A nanobody against a Bacillus fibronectin type III domain

A protein face made of beta strands and short loops, rich in threonine and alanine, poses an awkward chemical problem. It has few large side chains to grip, and each threonine presents a greasy methyl group beside a hydroxyl that is costly to bury without a partner. This was the problem set by the target, a fibronectin type III domain-containing protein from Bacillus, of which the sequence may be a single domain. Every structure and every change in binding described here was predicted by computation, and none was measured.

Target sequence: MVHPAHLLPSAPQNLAYTATVDSVTVTWDPVDGATSYNVYRGVDKVFSETVTTPTYTATGLSADTQLTINVTAVNAAGESPMSEIVTRTAAS

Starting nanobody: DVQLQASGGGSVQAGGSLRLSCVASQNISDLLQMGWYRQVPGSQRERVALIIKGGTSYAGSVEGRFTISRDNAKNSIYLQMNNLKPEDSAVYYCRALGYRGYWGQGTQVTVSS

Predicted starting complex, target first:
Amino acid sequence: MVHPAHLLPSAPQNLAYTATVDSVTVTWDPVDGATSYNVYRGVDKVFSETVTTPTYTATGLSADTQLTINVTAVNAAGESPMSEIVTRTAAS
Amino acid sequence: DVQLQASGGGSVQAGGSLRLSCVASQNISDLLQMGWYRQVPGSQRERVALIIKGGTSYAGSVEGRFTISRDNAKNSIYLQMNNLKPEDSAVYYCRALGYRGYWGQGTQVTVSS
């Protein structure tokens, strides 16, 4: 089924995360019509990865360290607004 | 589609305990998230406890009193609820996140003072 290509996707909702001492894993609700999601890291919102499932894991992090993550949904019409979650790795 | 069946609700006096169970129709090791939400009439469902990639997350109001756990062999998650308070009274829902978000039927928890 082809969605109307001129409608942008809704921003991802219900962002949640869990953490270890060196990783964080974020999940969000799937966005209707989205073909993929873009993930941006840090306060500067630097592009990190395009994923096709509604989850993202950042690894190799220092303990007790904050990482801001923004996620967008993507369809043929473009990219949604960002949804932001502030994460923190566990203390050692 | 994933079917979820929650059970274990009931009535209990404040300070008491209950254990909720949720059985999934498919292998829960393939799911991105499982967890428990609760709802009182007239309010949105609120997040209570989640399991994501082996980690857990709790709402502040239940931290230290509730424990979420999973048993992959039984395709089940559990919510151990200790030191229950009247404000914990709600319908509790199991939720799974896989290809889509899936909700179980609710189970009523009623805590009397």

Residues were numbered sequentially along each chain, without an antibody numbering scheme. The nanobody began with all three of its binding loops (CDRs) at the interface. Leu32 and Gln33 of CDR1 met the target's Pro54, Thr55 and Thr27, while Ile52 and Lys53 of CDR2 lay on its strands. From CDR3, Arg95 and Leu97 reached the target's Asp29, Pro30 and Thr27. Each mutant carried one replacement in the nanobody and was compared with the parent sequence, meaning the best design up to that point.

Mutant 1. Changing glycine 55 to serine in CDR2 was predicted to stabilize binding. Gly55 had only grazed the target's Thr18, whereas Ser55 packed against it. A small polar side chain probably suited this spot because it added contact while remaining compatible with the threonine hydroxyl. This mutant became the parent sequence.

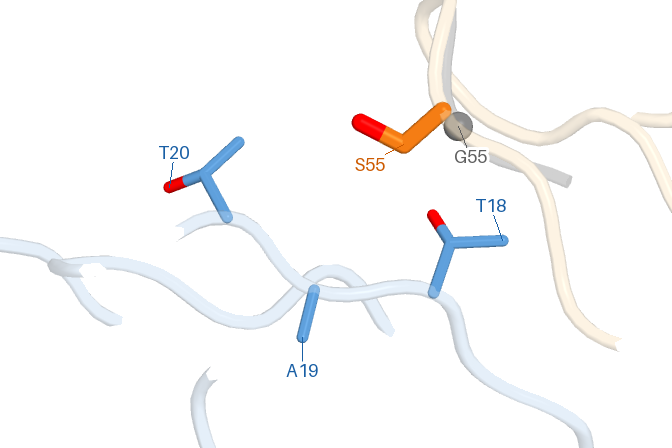
Glycine 55 to serine near the target's Thr18, Ala19 and Thr20, with the old side chain gray, the new one orange and target residues blue. These views use one predicted model apiece and draw its polar contacts as dashes; the text counts only contacts that most of the models share.

Mutant 2. According to the model, tyrosine 99 to valine in CDR3 likely had no effect on binding. Both residues merely brushed the target's Pro30, so the aromatic ring seemed to contribute little directly. Tyr99 was kept.

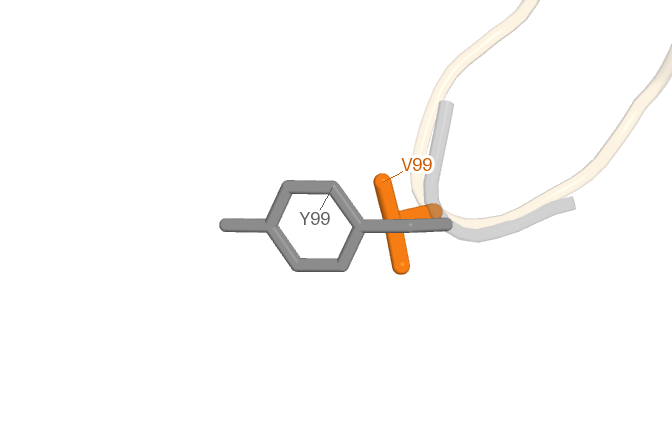
Tyrosine 99 to valine, with no target residue close enough to be drawn.

Mutant 3. Glycine 98 to aspartate, also in CDR3, registered as making little difference to predicted affinity. A faint contact with the target's Pro30 gave way to an equally faint one with its Pro54. The new charge presumably stayed in water, and the replacement was not adopted.

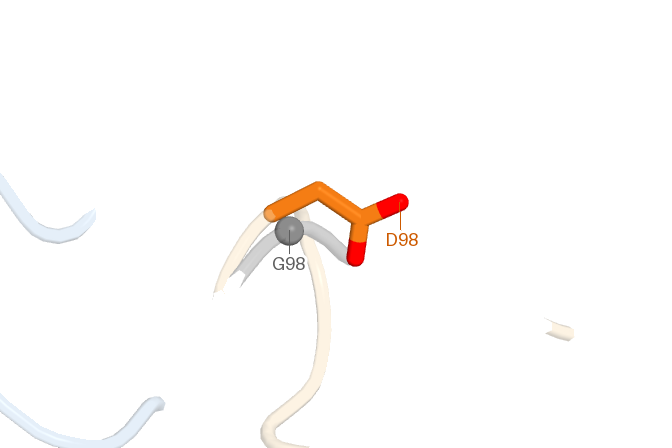
Glycine 98 to aspartate, with no target residue near enough to show.

Mutant 4. When tyrosine 99 was changed to asparagine, computed binding stayed about the same. The small amide, like the ring before it, hardly reached the target's Pro30. The parent sequence stood.

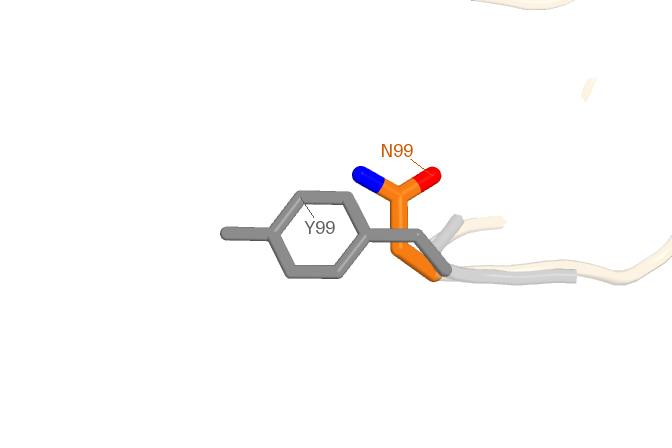
Tyrosine 99 to asparagine, with no target residue within drawing range.

Mutant 5. Isoleucine 52 to asparagine in CDR2 was predicted to destabilize binding severely. Ile52 had packed across the target's Ala16, Tyr17, Thr18, Thr25 and Thr27, and had formed a backbone hydrogen bond to Thr18. With Asn52, the complex could not be modelled reliably. The branched hydrocarbon probably covered the nonpolar parts of these strands in a way that an amide could not. Ile52 was retained.

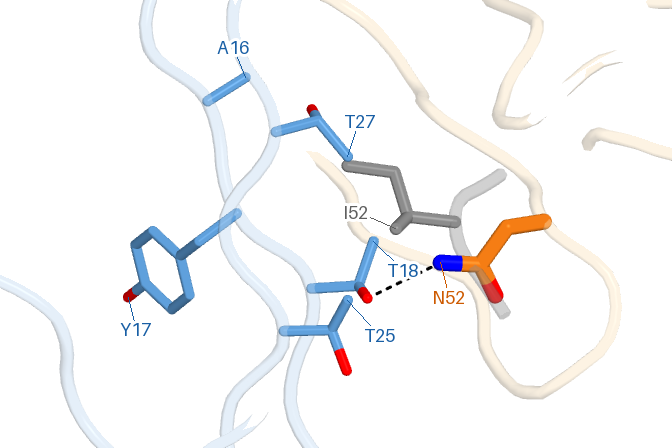
Isoleucine 52 to asparagine beside the target's Ala16, Tyr17, Thr18, Thr25 and Thr27.

Mutant 6. The model indicated that leucine 32 to methionine in CDR1 likely diminished binding. Leu32 had rested on the target's Pro54, but the mutant's placement on the target was uncertain. Since both side chains are hydrophobic, leucine's branched shape may have mattered. Leu32 stayed.

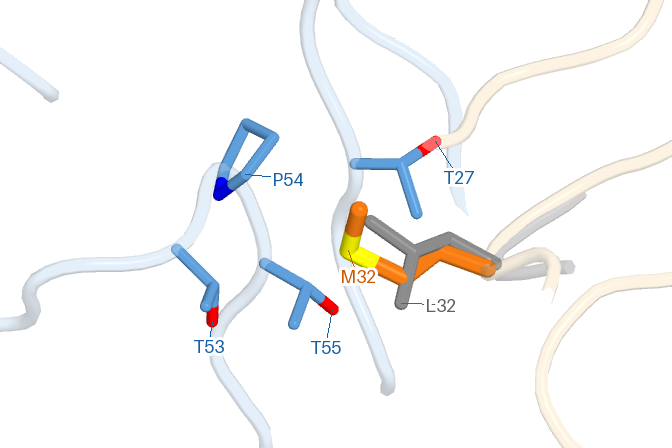
Leucine 32 to methionine near the target's Thr27, Thr53, Pro54 and Thr55.

Mutant 7. Tyrosine 99 to leucine came out as roughly neutral for predicted affinity. Leu99 remained at the fringe of the target's Pro30, apparently too remote for its hydrophobic surface to be useful. It was not carried forward.

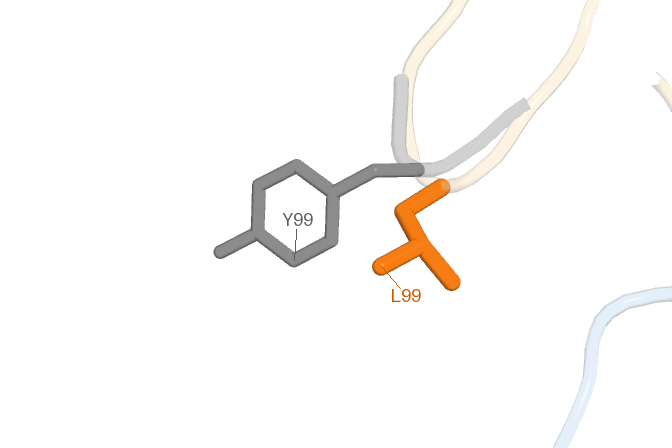
Tyrosine 99 to leucine, with no target residue close enough to appear.

Mutant 8. When lysine 53 was changed to asparagine in CDR2, predicted binding improved. Lys53 had packed on the target's Thr25 and hydrogen bonded to its Thr57. Asn53 gave up the Thr57 bond, but both packed on Thr25 and hydrogen bonded to it. A short, neutral amide plausibly matched this threonine better than a long, flexible, charged chain. The mutant, carrying Ser55 and Asn53, became the parent sequence.

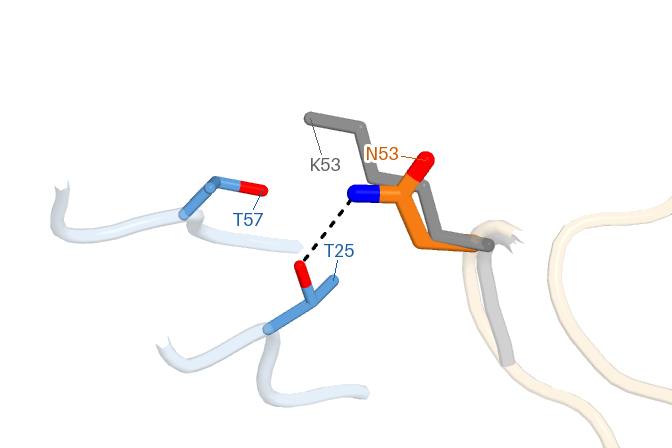
Lysine 53 to asparagine beside the target's Thr25 and Thr57.

Mutant 9. Tyrosine 99 to asparagine, made on this new parent sequence, was computed to be neutral for binding. Either side chain made only glancing contact with the target's Pro30, and Tyr99 remained.

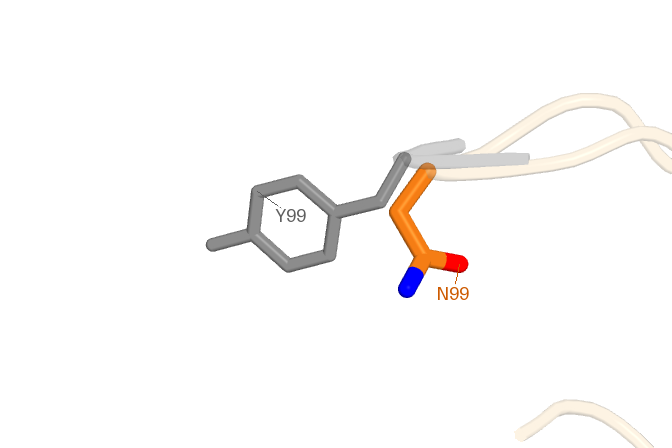
Tyrosine 99 to asparagine, with no target residue near enough to be drawn.

Mutant 10. By the model's account, leucine 32 to methionine likely weakened binding in this background too. This time Met32 packed on the target's Pro54 and Thr55, just as Leu32 did, so the contacts alone did not explain the loss. Methionine's greater flexibility may have made the same packing more costly. Leu32 was kept.

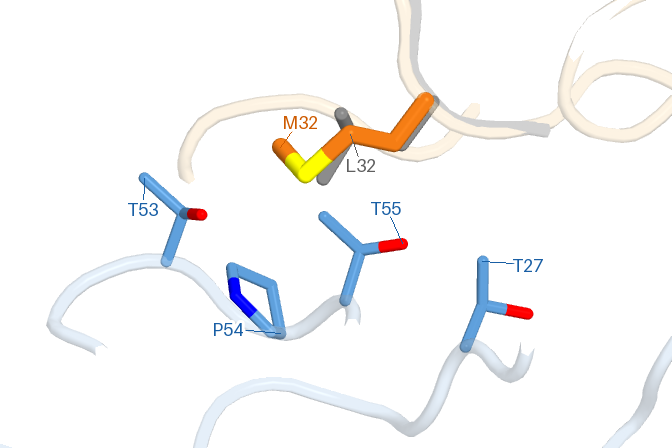
Leucine 32 to methionine, shown with the target's Thr27, Thr53, Pro54 and Thr55.

Mutant 11. Glycine 101 to valine in CDR3 registered as a large gain in predicted affinity. Gly101 had made no persistent contact with the target, whereas Val101 packed against its Asp29, the salt-bridge partner of the nanobody's Arg95. Valine may have sheltered that ion pair from water or stiffened the loop, besides adding contact. Val101 joined Ser55 and Asn53 in the parent sequence.

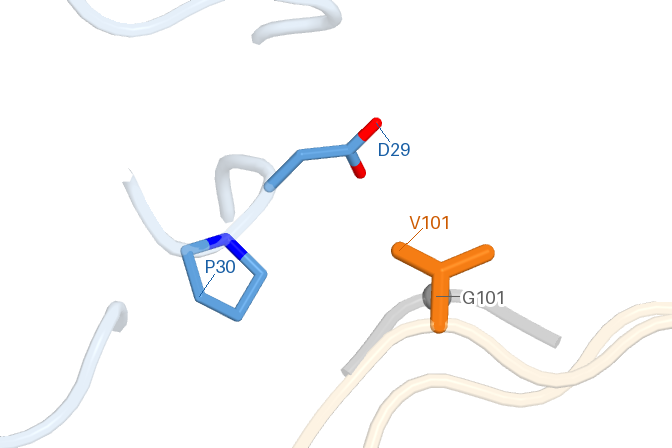
Glycine 101 to valine beside the target's Asp29 and Pro30.

Mutant 12. When tyrosine 99 was changed to asparagine with Val101 present, predicted binding was impaired. Both residues still only skimmed the target's Pro30, leaving the decline unexplained by contacts. Because this replacement had been neutral earlier, the role of the ring may have depended on the rest of the loop. Tyr99 was retained.

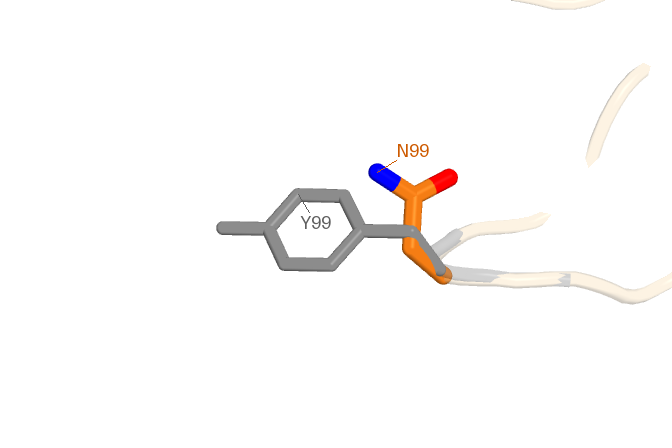
Tyrosine 99 to asparagine, with no target residue close enough to be shown.

Mutant 13. Arginine 100 to asparagine in CDR3 was predicted to be neutral for binding. Neither residue did more than graze the target's Pro30, which suggested that this positive charge was dispensable. With nothing gained, Arg100 stayed.

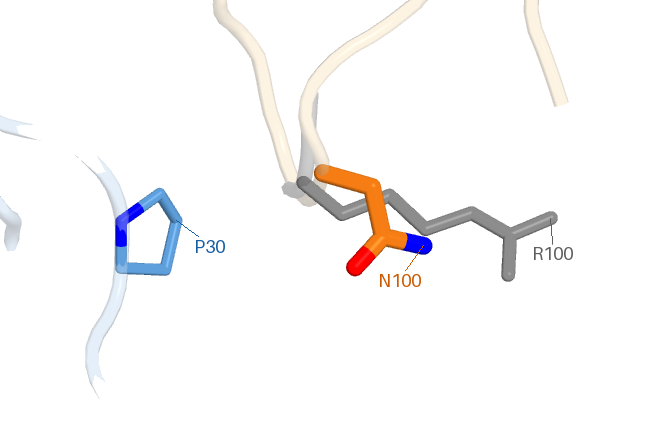
Arginine 100 to asparagine near the target's Pro30.

Mutant 14. In the model, asparagine 53 to aspartate likely reduced binding. Asp53 still packed on the target's Thr25 but lost the hydrogen bond to it. The two side chains are nearly the same shape, so the likely causes were the loss of the amide donor and the cost of drawing a charge out of water. Asn53 was kept.

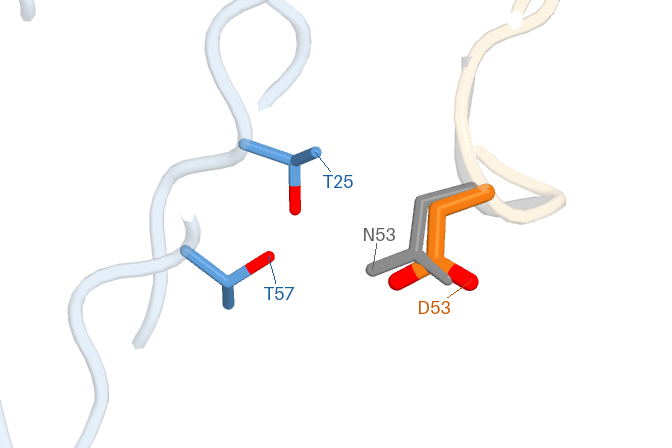
Asparagine 53 to aspartate beside the target's Thr25 and Thr57.

Mutant 15. Leucine 97 to aspartate in CDR3 registered as a large loss of predicted affinity. Leu97 had packed on the target's Thr27 and Pro30, and the mutant gave no dependable model of the complex. A carboxylate was presumably a poor partner for the methyl group and proline ring, particularly with the target's Asp29 nearby. The replacement was rejected.

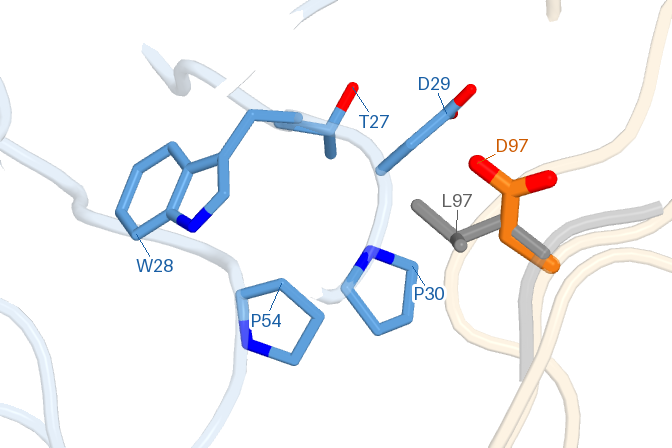
Leucine 97 to aspartate, laid onto the parent's pose, with the target's Thr27, Trp28, Asp29, Pro30 and Pro54.

Mutant 16. When arginine 95 was changed to glutamate in CDR3, predicted binding was greatly impaired. Arg95 had formed a salt bridge with the target's Asp29, and with Glu95 the nanobody could not be placed with confidence. Reversing the charge probably turned attraction into repulsion, although this mutant could not separate that penalty from the loss of the bridge. Arg95 stayed.

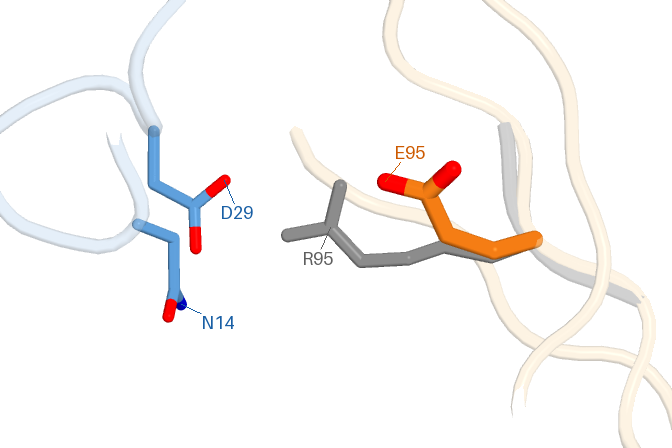
Arginine 95 to glutamate, superimposed on the parent's pose, with the target's Asn14 and Asp29.

Mutant 17. Leucine 50 to asparagine in CDR2 was computed to destabilize binding. Both residues made only marginal contact with the target's Ala16, so the interface offered no clear explanation. Leu50 may instead have supported the nanobody's own loops, and it was retained.

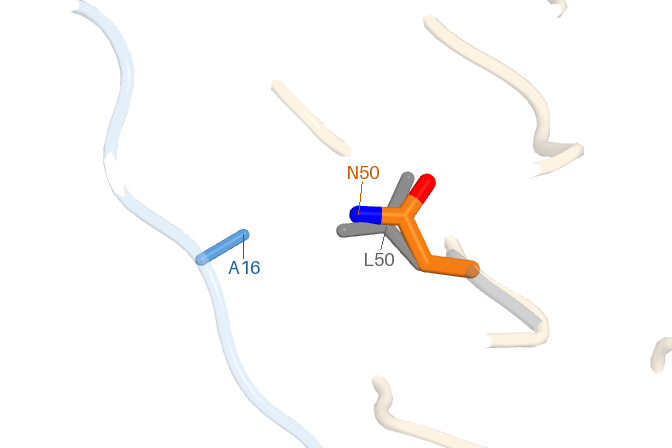
Leucine 50 to asparagine near the target's Ala16.

Mutant 18. According to the model, asparagine 53 to leucine likely diminished binding by a wide margin. Leu53 packed on the target's Thr25, but its side chain could not hydrogen bond and may have covered the hydroxyl without satisfying it. Lysine, aspartate and leucine all packed there, yet only asparagine also bonded to Thr25. Asn53 remained.

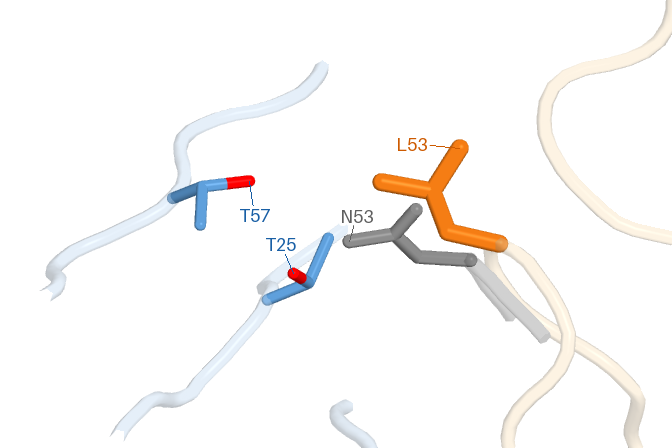
Asparagine 53 to leucine beside the target's Thr25 and Thr57.

The best design overall was mutant 11, which combined glycine 55 to serine, lysine 53 to asparagine and glycine 101 to valine. It was predicted to bind far better than the starting nanobody, and its interface was modelled with confidence.

Final nanobody: DVQLQASGGGSVQAGGSLRLSCVASQNISDLLQMGWYRQVPGSQRERVALIINGSTSYAGSVEGRFTISRDNAKNSIYLQMNNLKPEDSAVYYCRALGYRVYWGQGTQVTVSS

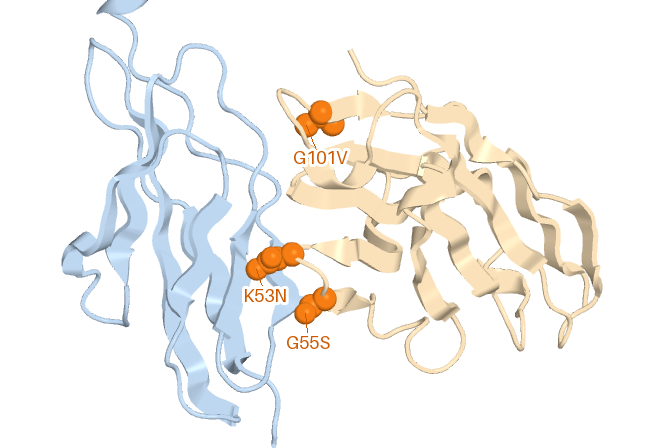
The whole final complex, with the target pale blue, the nanobody pale orange and the side chains that differ from the start as orange spheres.

For this target, the predictions favored branched hydrophobic side chains in the nanobody: Ile52 across the target's strands, Leu97 on its Thr27 and Pro30, and Leu32 on its Pro54 and Thr55. They favored a positive Arg95 opposite the target's Asp29, with Val101 packed against that same aspartate. The target's threonines were best served, among the residues tried, by a neutral amide at nanobody position 53, bonded to Thr25, and a small serine at 55, resting on Thr18. The nanobody's Gln33 hydrogen bonded to the target's Thr27 but was never varied.

The predictions argued against asparagine at nanobody positions 50 and 52, negative charge at 53, 95 and 97, leucine at 53 and methionine at 32. Positions 98 to 100 lay at the edge of the interface and offered no gain, though Tyr99 was worth keeping once Val101 was present.